Interviewer: The target is the Rus Holliday junction resolvase, with this sequence: MNSLTITIPLPARAVSQNSRAHFRVKANATKLQRGIARIQCKKALKGESPPKWKKASIAIHAFFRTKTHPDPANFIGSLKASFDGIEDSGVIENDKNLWPERPTFGTDKDCPHVTLIITEEVEP

The starting design is a 68-residue minibinder: SKKARLERKAAILYRIIMGLLEALIELHARVRSGEDTREVRAQIERYTKELEAAIDEHLATLEDVVDT

Backbone model:
């Protein structure tokens, strides 16, 4: 197995207010996003042992309700917790060696989502 | 069904998040007006605890659905 595909919900939008309650809400949203990514990787592995890839690329295909989308750099940053979850699953050894590709943005009014395709990078 | 279980858990999360957002707006309004914030702060604390529990249960349900 050298590639794994998962589907996750769009990351939660950031709340702009600074407060202790806001910080705790963000921490909870981060926990949820991370856990979803871990479990989706477990599902995609279909009972196989996690491969612990040392280096991987990740293709990012985001589908928003409308044609409006965030700046690509901001969107990649919003997936940090998802990358942590991929590491938690054992698909990759460390998310520092998970290399994001240029994201694509589409529209899916009925089911906004993100498809992530993690591919092992093996050097000759 | 597995979809119905997940949708019910997601609905619980959404309702708690919306309640938290409303309480945070009310807190900000009371701070600006100088009104007492103790009741609203207690409500926010209760929603935050509910959110933590609901997230744990949602993840447990999701993992159970994946395992079965």
């Amino acid at each position: 197995m050298n590639s794994l595909t998962i589907t996750i919900p769009l990351p939660a939008r950031a709340v702009s207010q600074n407060s202790r309650a806001h910080f705790r809400v963000k921490a909870n949203a981060t926990k949820l996003q991370r856990g979803i990514a871990r479990i989706q990787c477990k599902k995609a592995l279909k009972g196989e042992s996690p491969p612990k890839w040392k280096k991987a690329s990740i293709a990012i295909h985001a589908f928003f309700r409308t044609k409006t989308h965030p700046d690509p750099a901001n969107f990649i940053g919003s997936l940090k917790a998802s990358f942590d979850g991929i590491e938690d699953s054992g698909v990759i050894e460390n998310d520092k060696n998970l290399w994001p590709e240029r994201p694509t943005f589409g529209t899916d009014k009925d089911c906004p989502h993100v498809t992530l395709i993690i591919t092992e990078e093996v050097e000759p | 069904s597995k979809k119905a279980r997940l949708e019910r858990k997601a609905a619980i999360l959404y309702r708690i998040i919306m309640g938290l957002l409303e309480a945070l707006i009310e807190l900000h309004a009371r701070v600006r007006s100088g009104e007492d914030t103790r009741e609203v702060r207690a409500q926010i604390e209760r929603y935050t605890k509910e959110l933590e529990a609901a997230i744990d249960e949602h993840l447990a349900t999701l993992e159970d659905v994946v395992d079965t």

Where do they meet?

Designer: Mainly along a target helix that mixes greasy and positively charged side chains. On the binder's second helix, Ile55, Leu59, Leu62 and Val66 cover the target's Leu32, Ile36 and Ile39. Alongside, binder Asp56, Glu63 and Asp67 form salt bridges with target Lys31, Arg38 and Lys42. Farther along, binder Thr48 meets target Arg24. All structures and effects on binding here are a prediction model's judgments, not measurements.

Interviewer: The first candidate swaps the binder's Leu21 to Gln, Leu24 to Asp and Glu63 to Trp. What happens?

Designer: Predicted binding is much weaker, and the binder cannot be placed reliably. Trp cannot replace Glu63's salt bridges to target Arg38 and Lys42, while polar replacements for the leucines may unsettle the first helix. Any of these could be responsible.

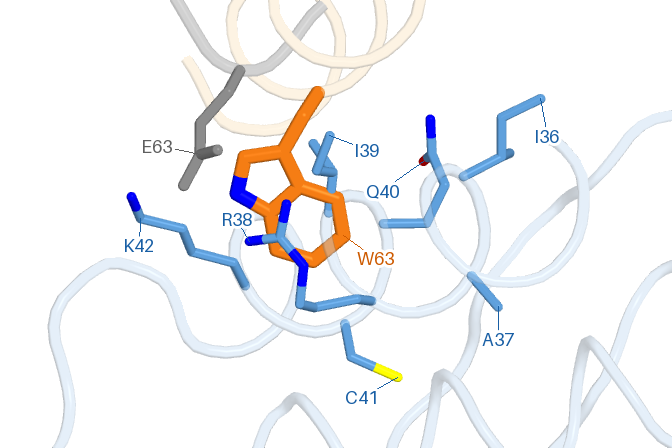
Glu63 to Trp, overlaid on the earlier pose near target Arg38, Ile39 and Lys42, with the old side chain gray, the new one orange and target residues blue. These views use one predicted model apiece and draw its polar contacts as dashes; a bond that most other predictions lack is treated as absent in the text.

Interviewer: What about Thr48 to Phe with Leu59 to Phe?

Designer: Predicted affinity decreases sharply, leaving no trustworthy pose. Leu59 normally nestles among the target's Leu32, Gly35, Ile36 and Ile39. Phe may fit that space poorly, though the swap at 48 clouds the cause.

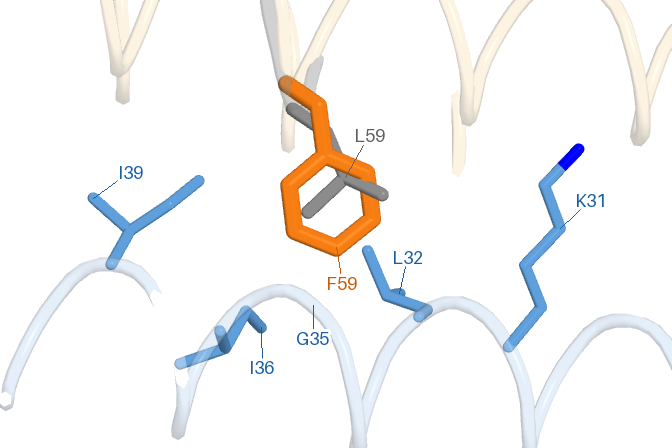
Leu59 to Phe, overlaid on the earlier pose near target Leu32, Gly35 and Ile39.

Interviewer: And Glu7 to Arg, Gln43 to Arg, Thr48 to Tyr and His58 to Phe?

Designer: This candidate is predicted to bind better and becomes the working design. Tyr48 reaches target Val25 as well as Arg24. Phe58 lies against target Leu32 and Ile36, where His only grazed Leu32, and binder Glu52 gains a salt bridge to target Lys31. Neither new arginine makes a lasting contact. Burying more greasy surface plausibly helps, but no swap is isolated.

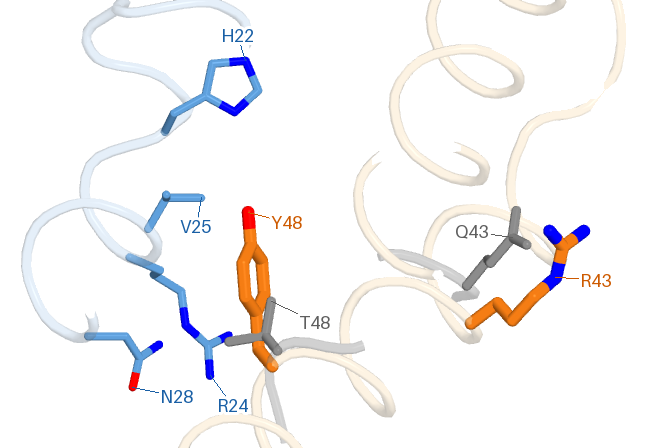
Thr48 to Tyr and Gln43 to Arg, with target Arg24, Val25 and Asn28.

Interviewer: How do Glu45 to Met and Glu63 to Met fare?

Designer: Predicted binding is far weaker, with no dependable placement. Glu45 pairs with target Arg24, and Glu63 with Arg38 and Lys42. Uncharged Met supplies neither pairing, so the binder probably loses anchors at both ends of the site.

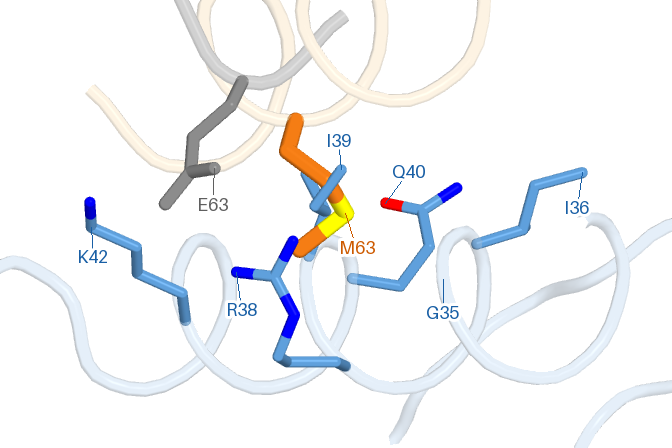
Glu63 to Met, overlaid on the earlier pose near target Arg38, Ile39 and Lys42.

Interviewer: Suppose we take Asp56 to Asn and Leu62 to Phe.

Designer: Predicted affinity is about the same, so the working design stays. Asn56 holds target Lys31 by a hydrogen bond instead of a salt bridge. Phe62 keeps target Ile36 and Ile39 and adds Gln40, and the first helix gains contacts too, without a net benefit.

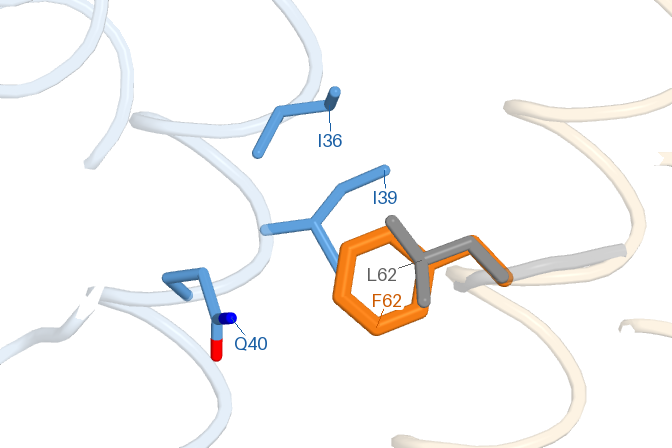
Leu62 to Phe, with target Ile36, Ile39 and Gln40.

Interviewer: What comes of Ser33 to Ala, Tyr48 to Phe and Val65 to Leu?

Designer: Predicted affinity increases, and all three swaps carry forward. Phe48 retains target Arg24 and Val25 and adds Ala21, although binder Glu52 loses its salt bridge. Ala33 and Leu65 have no steady hold on the target, but both favor helices more than their predecessors and may steady the binder.

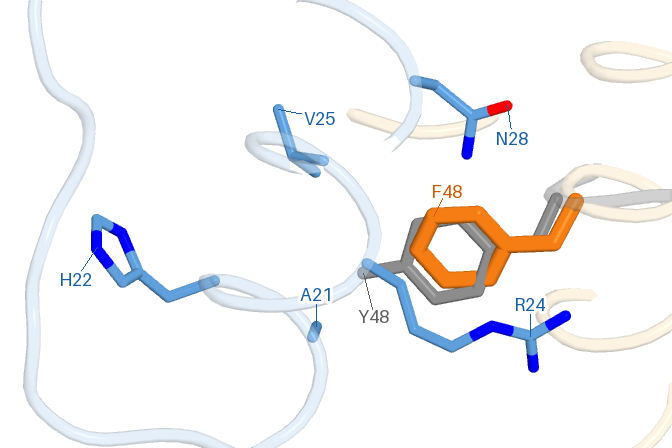
Tyr48 to Phe, with target Ala21, Arg24 and Val25.

Interviewer: Now Ala4 to Glu, Ala10 to Leu and Phe48 to Tyr?

Designer: The candidate is predicted to bind worse and is set aside. Tyr48 keeps target Arg24 and Val25 but gives up Ala21. Positions 4 and 10 make no regular target contact before or after, so any influence they have is probably indirect.

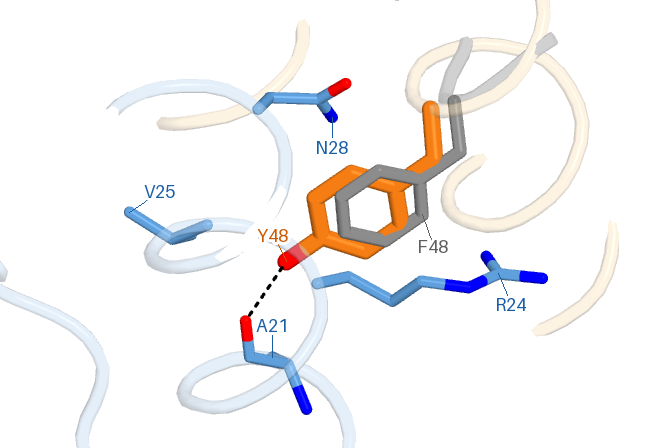
Phe48 to Tyr, with target Ala21, Arg24 and Val25.

Interviewer: And Ile16 to Lys together with Phe48 to Tyr?

Designer: Predicted binding is much stronger, making this the working design. Tyr48 again gives up target Ala21, but now hydrogen-bonds to Val25's backbone. The first helix also engages: binder Tyr14 meets target Pro9, Ile17 meets Leu32, and Leu21 meets Ala29. The second helix sheds some contact with target Leu32 and Ile39.

Lys16 itself has no steady target contact and may change how the helices sit. Since the same swap at 48 appears in the previous candidate, its companions evidently matter.

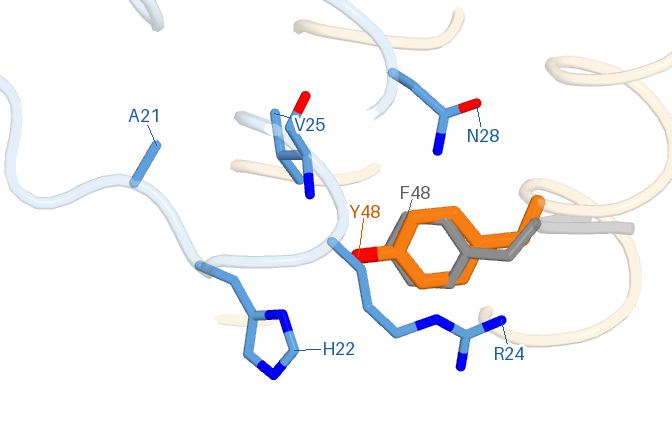
Phe48 to Tyr, with target Arg24, Val25 and Asn28.

Interviewer: What do Glu52 to His and Ile55 to Thr do?

Designer: Predicted binding hardly changes, and neither is kept. Position 52 stays marginal. Thr55 hydrogen-bonds to target Asn28 and still touches Leu32, but loses Ile's contact with Lys31. That polar bond may offset losses elsewhere, including Tyr48's hydrogen bond.

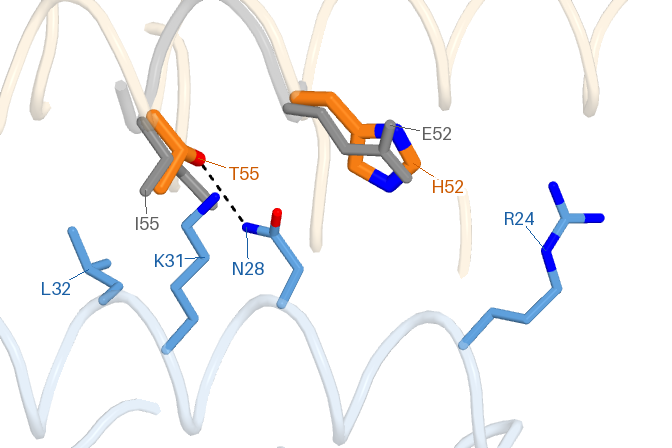
Ile55 to Thr and Glu52 to His, with target Asn28, Lys31 and Leu32.

Interviewer: How about Leu24 to Asn, Tyr48 to Met and Phe58 to Val?

Designer: Predicted affinity falls steeply. Met48 still touches target Arg24 and Val25 but lacks the hydrogen bond, and Asn24 is as peripheral as Leu was. Little Val58 only brushes target Leu32 and misses Ile36. The binder shifts, and its Tyr14, Ile17 and Leu21 disengage, perhaps because Phe58's bulk supports that arrangement.

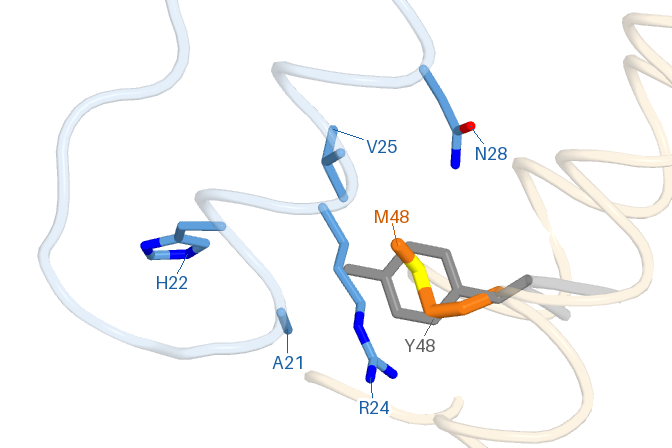
Tyr48 to Met, with target Arg24, Val25 and Asn28.

Interviewer: Consider Leu51 to Tyr, Ile55 to Leu, Leu62 to Phe and Glu63 to Asp.

Designer: This one is predicted to bind far worse. The binder moves, positions 51 and 55 both let go of target Asn28, and Phe62 leaves Ile39. Asp63 keeps the negative charge yet loses the salt bridges to target Arg38 and Lys42. Its shorter reach could explain that, but so could the movement.

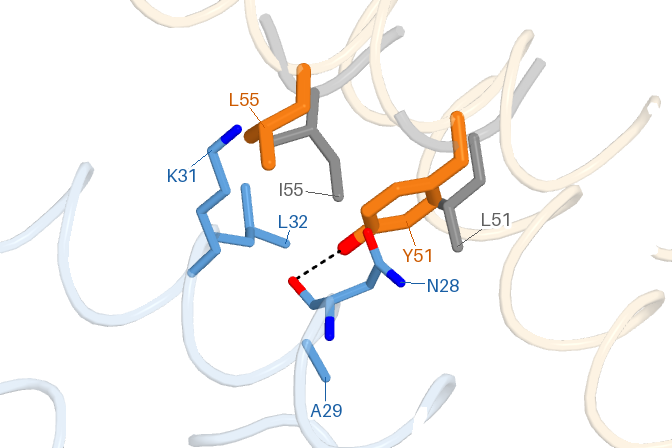
Ile55 to Leu and Leu51 to Tyr, with target Asn28, Lys31 and Leu32.

Interviewer: What follows from Tyr48 to Phe and Leu59 to Gln?

Designer: A large decrease in predicted affinity, and the pose becomes uncertain. Phe48 cannot hydrogen-bond to target Val25, but it serves well in an earlier working design. Suspicion therefore leans toward Gln59, whose flexible amide may suit the greasy patch by target Ile36 and Ile39 poorly.

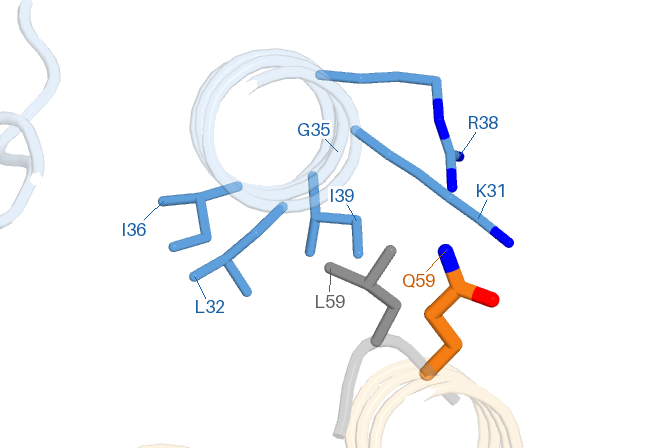
Leu59 to Gln, overlaid on the earlier pose near target Gly35, Ile36 and Ile39.

Interviewer: And Ile25 to Glu, His28 to Glu and Thr61 to Leu?

Designer: Predicted binding holds level, and the working design stands. Glu25 leaves target Val25 for Ala21 and a salt bridge with Arg13, but binder Glu22 loses its own bridge to that arginine, so this looks like a trade. Glu28 touches target His22 just as His did, and position 61 stays out of contact.

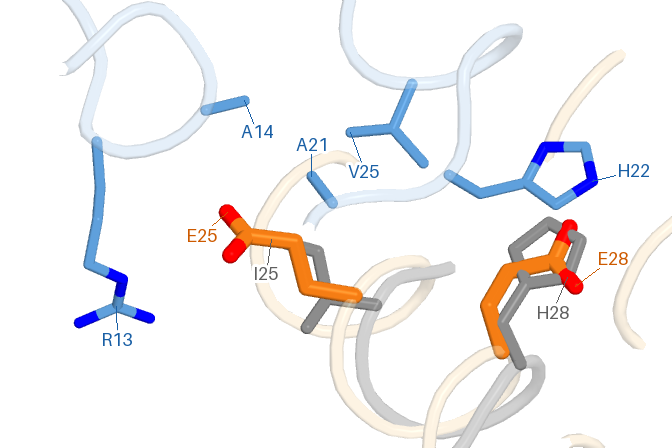
Ile25 to Glu and His28 to Glu, with target Arg13, Ala21, His22 and Val25.

Interviewer: What of Lys9 to Arg, Gly19 to Arg, Tyr48 to Asn and Phe58 to His?

Designer: There is no real change in predicted affinity, so none is adopted. Asn48 retains only target Arg24, His58 skims Leu32 and Ile36, and neither new arginine engages. A new salt bridge from binder Glu52 to target Arg24 may compensate.

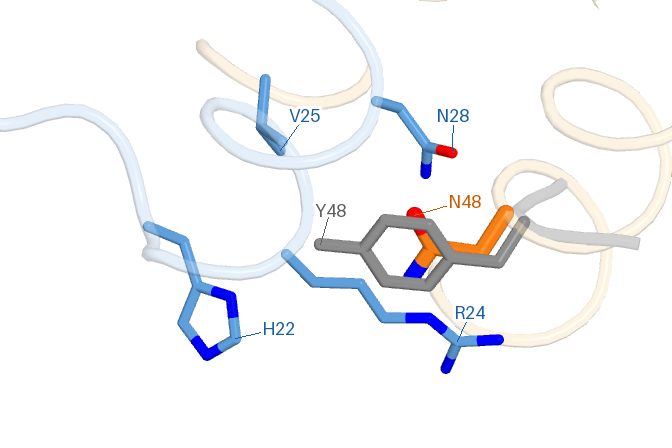
Tyr48 to Asn, with target Arg24, Val25 and Asn28.

Interviewer: How does Leu59 to His with Glu63 to Leu turn out?

Designer: It is predicted to bind about equally well and isn't carried forward. His59 stays against target Gly35 and Ile39 and hydrogen-bonds to Leu32's backbone. Leu63 exchanges salt bridges for nonpolar contact with target Ile39 and Lys42. So position 59 can accept a polar ring, perhaps because it finds a partner, and charge at 63 is dispensable in this combination.

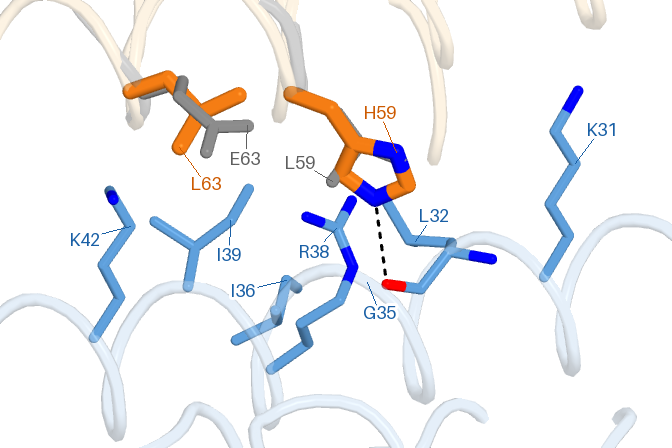
Leu59 to His and Glu63 to Leu, with target Leu32, Gly35, Ile39 and Lys42.

Interviewer: And Tyr48 to Thr with Phe58 to His?

Designer: Predicted binding is essentially unchanged, and the working design remains. These are the starting residues: Thr48 only grazes target Arg24 and Asn28, and His58 lightly touches Leu32 and Ile36. The thinner contacts don't explain the result, which suggests the other retained swaps matter considerably.

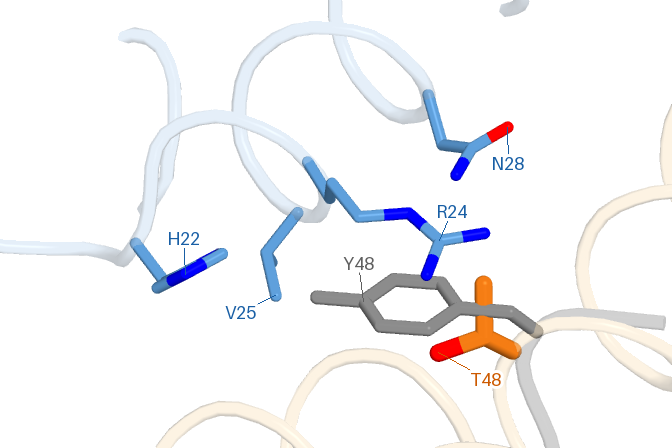
Tyr48 to Thr, with target Arg24, Val25 and Asn28.

Interviewer: What happens with Val66 to Ile and Asp67 to His?

Designer: Predicted affinity stays put, so we keep the working design. The larger Ile66 adds target Ile39 to Lys42 and Lys43, while His67 forfeits the salt bridge to Lys42. The gain and loss may cancel.

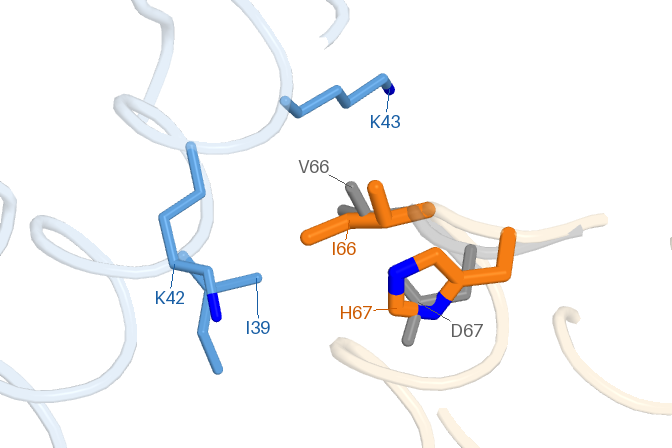
Val66 to Ile and Asp67 to His, with target Ile39, Lys42 and Lys43.

Interviewer: Take Leu24 to His, Glu45 to Gly and Leu59 to Met.

Designer: Predicted binding is much weaker, and no credible pose emerges. Gly45 removes the salt bridge to target Arg24 and could loosen the helix. Met59 alters the fit against target Gly35, Ile36 and Ile39, and His24 replaces a leucine that only skirts Val25. Their effects cannot be separated.

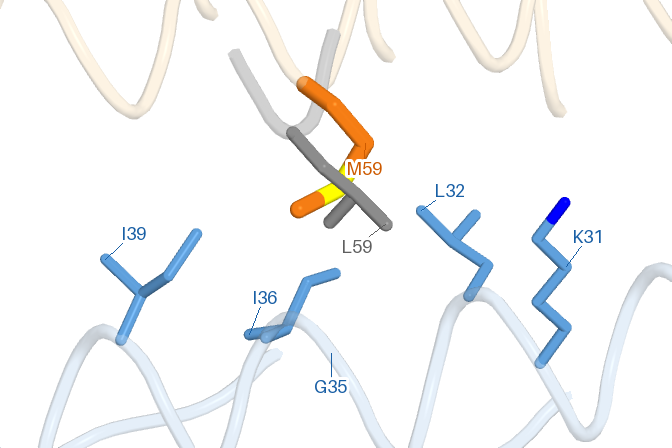
Leu59 to Met, with target Gly35, Ile36 and Ile39.

Interviewer: And Tyr48 to Leu with Phe58 to Met?

Designer: Predicted affinity decreases greatly. Leu48 touches target Ala21, Arg24 and Val25 without the hydrogen bond, while Met58 loses hold of Leu32 and Ile36. The binder shifts, and its Tyr14, Ile17 and Leu21 disengage, as with Val58. A ring at 58, Phe or His, may preserve the pose, though position 48 changes in all these comparisons too.

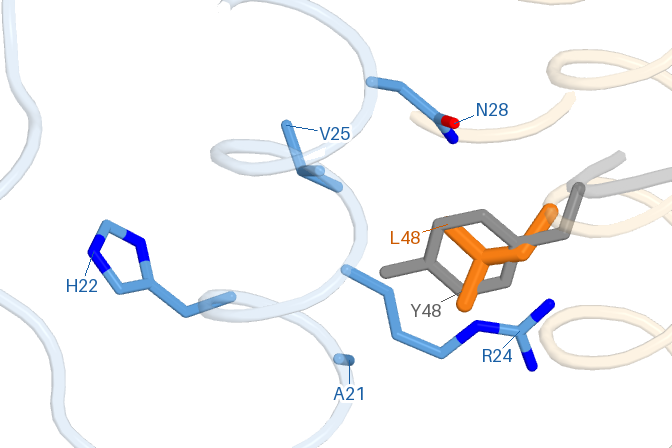
Tyr48 to Leu, with target Ala21, Arg24 and Val25.

Interviewer: Which design comes out best overall?

Designer: The working design established by Ile16 to Lys and Phe48 to Tyr: SKKARLRRKAAILYRKIMGLLEALIELHARVRAGEDTREVRARIERYYKELEAAIDEFLATLEDLVDT

It differs from the start at Arg7, Lys16, Ala33, Arg43, Tyr48, Phe58 and Leu65. Its predicted binding is far stronger, and its interface is modelled with confidence.

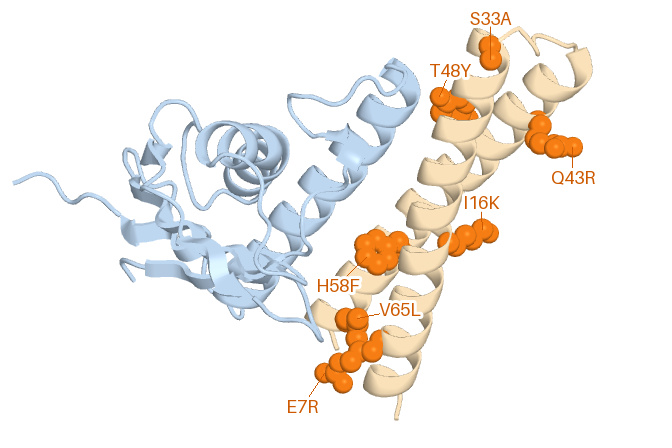
The final complex, with the target pale blue, the binder pale orange and side chains that differ from the start as orange spheres.

Interviewer: So what does this target want from a binder?

Designer: The predictions favor a greasy center flanked by acids, with both helices engaged. Binder Leu51, Ile55, Phe58, Leu59 and Leu62 cover the target helix from Asn28 to Ile39, while nonpolar contacts from Tyr14, Ile17 and Leu21 reach target Pro9, Leu32 and Ala29. Position 58 seems to prefer a ring, and 59 takes Leu or, alongside Leu63, His. Tyr48 offers packing and a hydrogen bond at target Val25, though smaller polar residues can serve alongside His58. Lys16 is worth keeping despite making no steady contact.

Around that center, binder Glu22 pairs with target Arg13, Glu45 with Arg24, Asp56 with Lys31, Glu63 with Arg38 and Lys42, and Asp67 with Lys42. The acids at 56, 63 and 67 are each replaceable in some combination.

The predictions argue against replacing Glu45, making Leu24 polar, putting Val or Met at 58, Phe, Gln or Met at 59, or Trp, Met or Asp at 63. Each of those swaps comes with others, so these warnings are inferences from the combinations.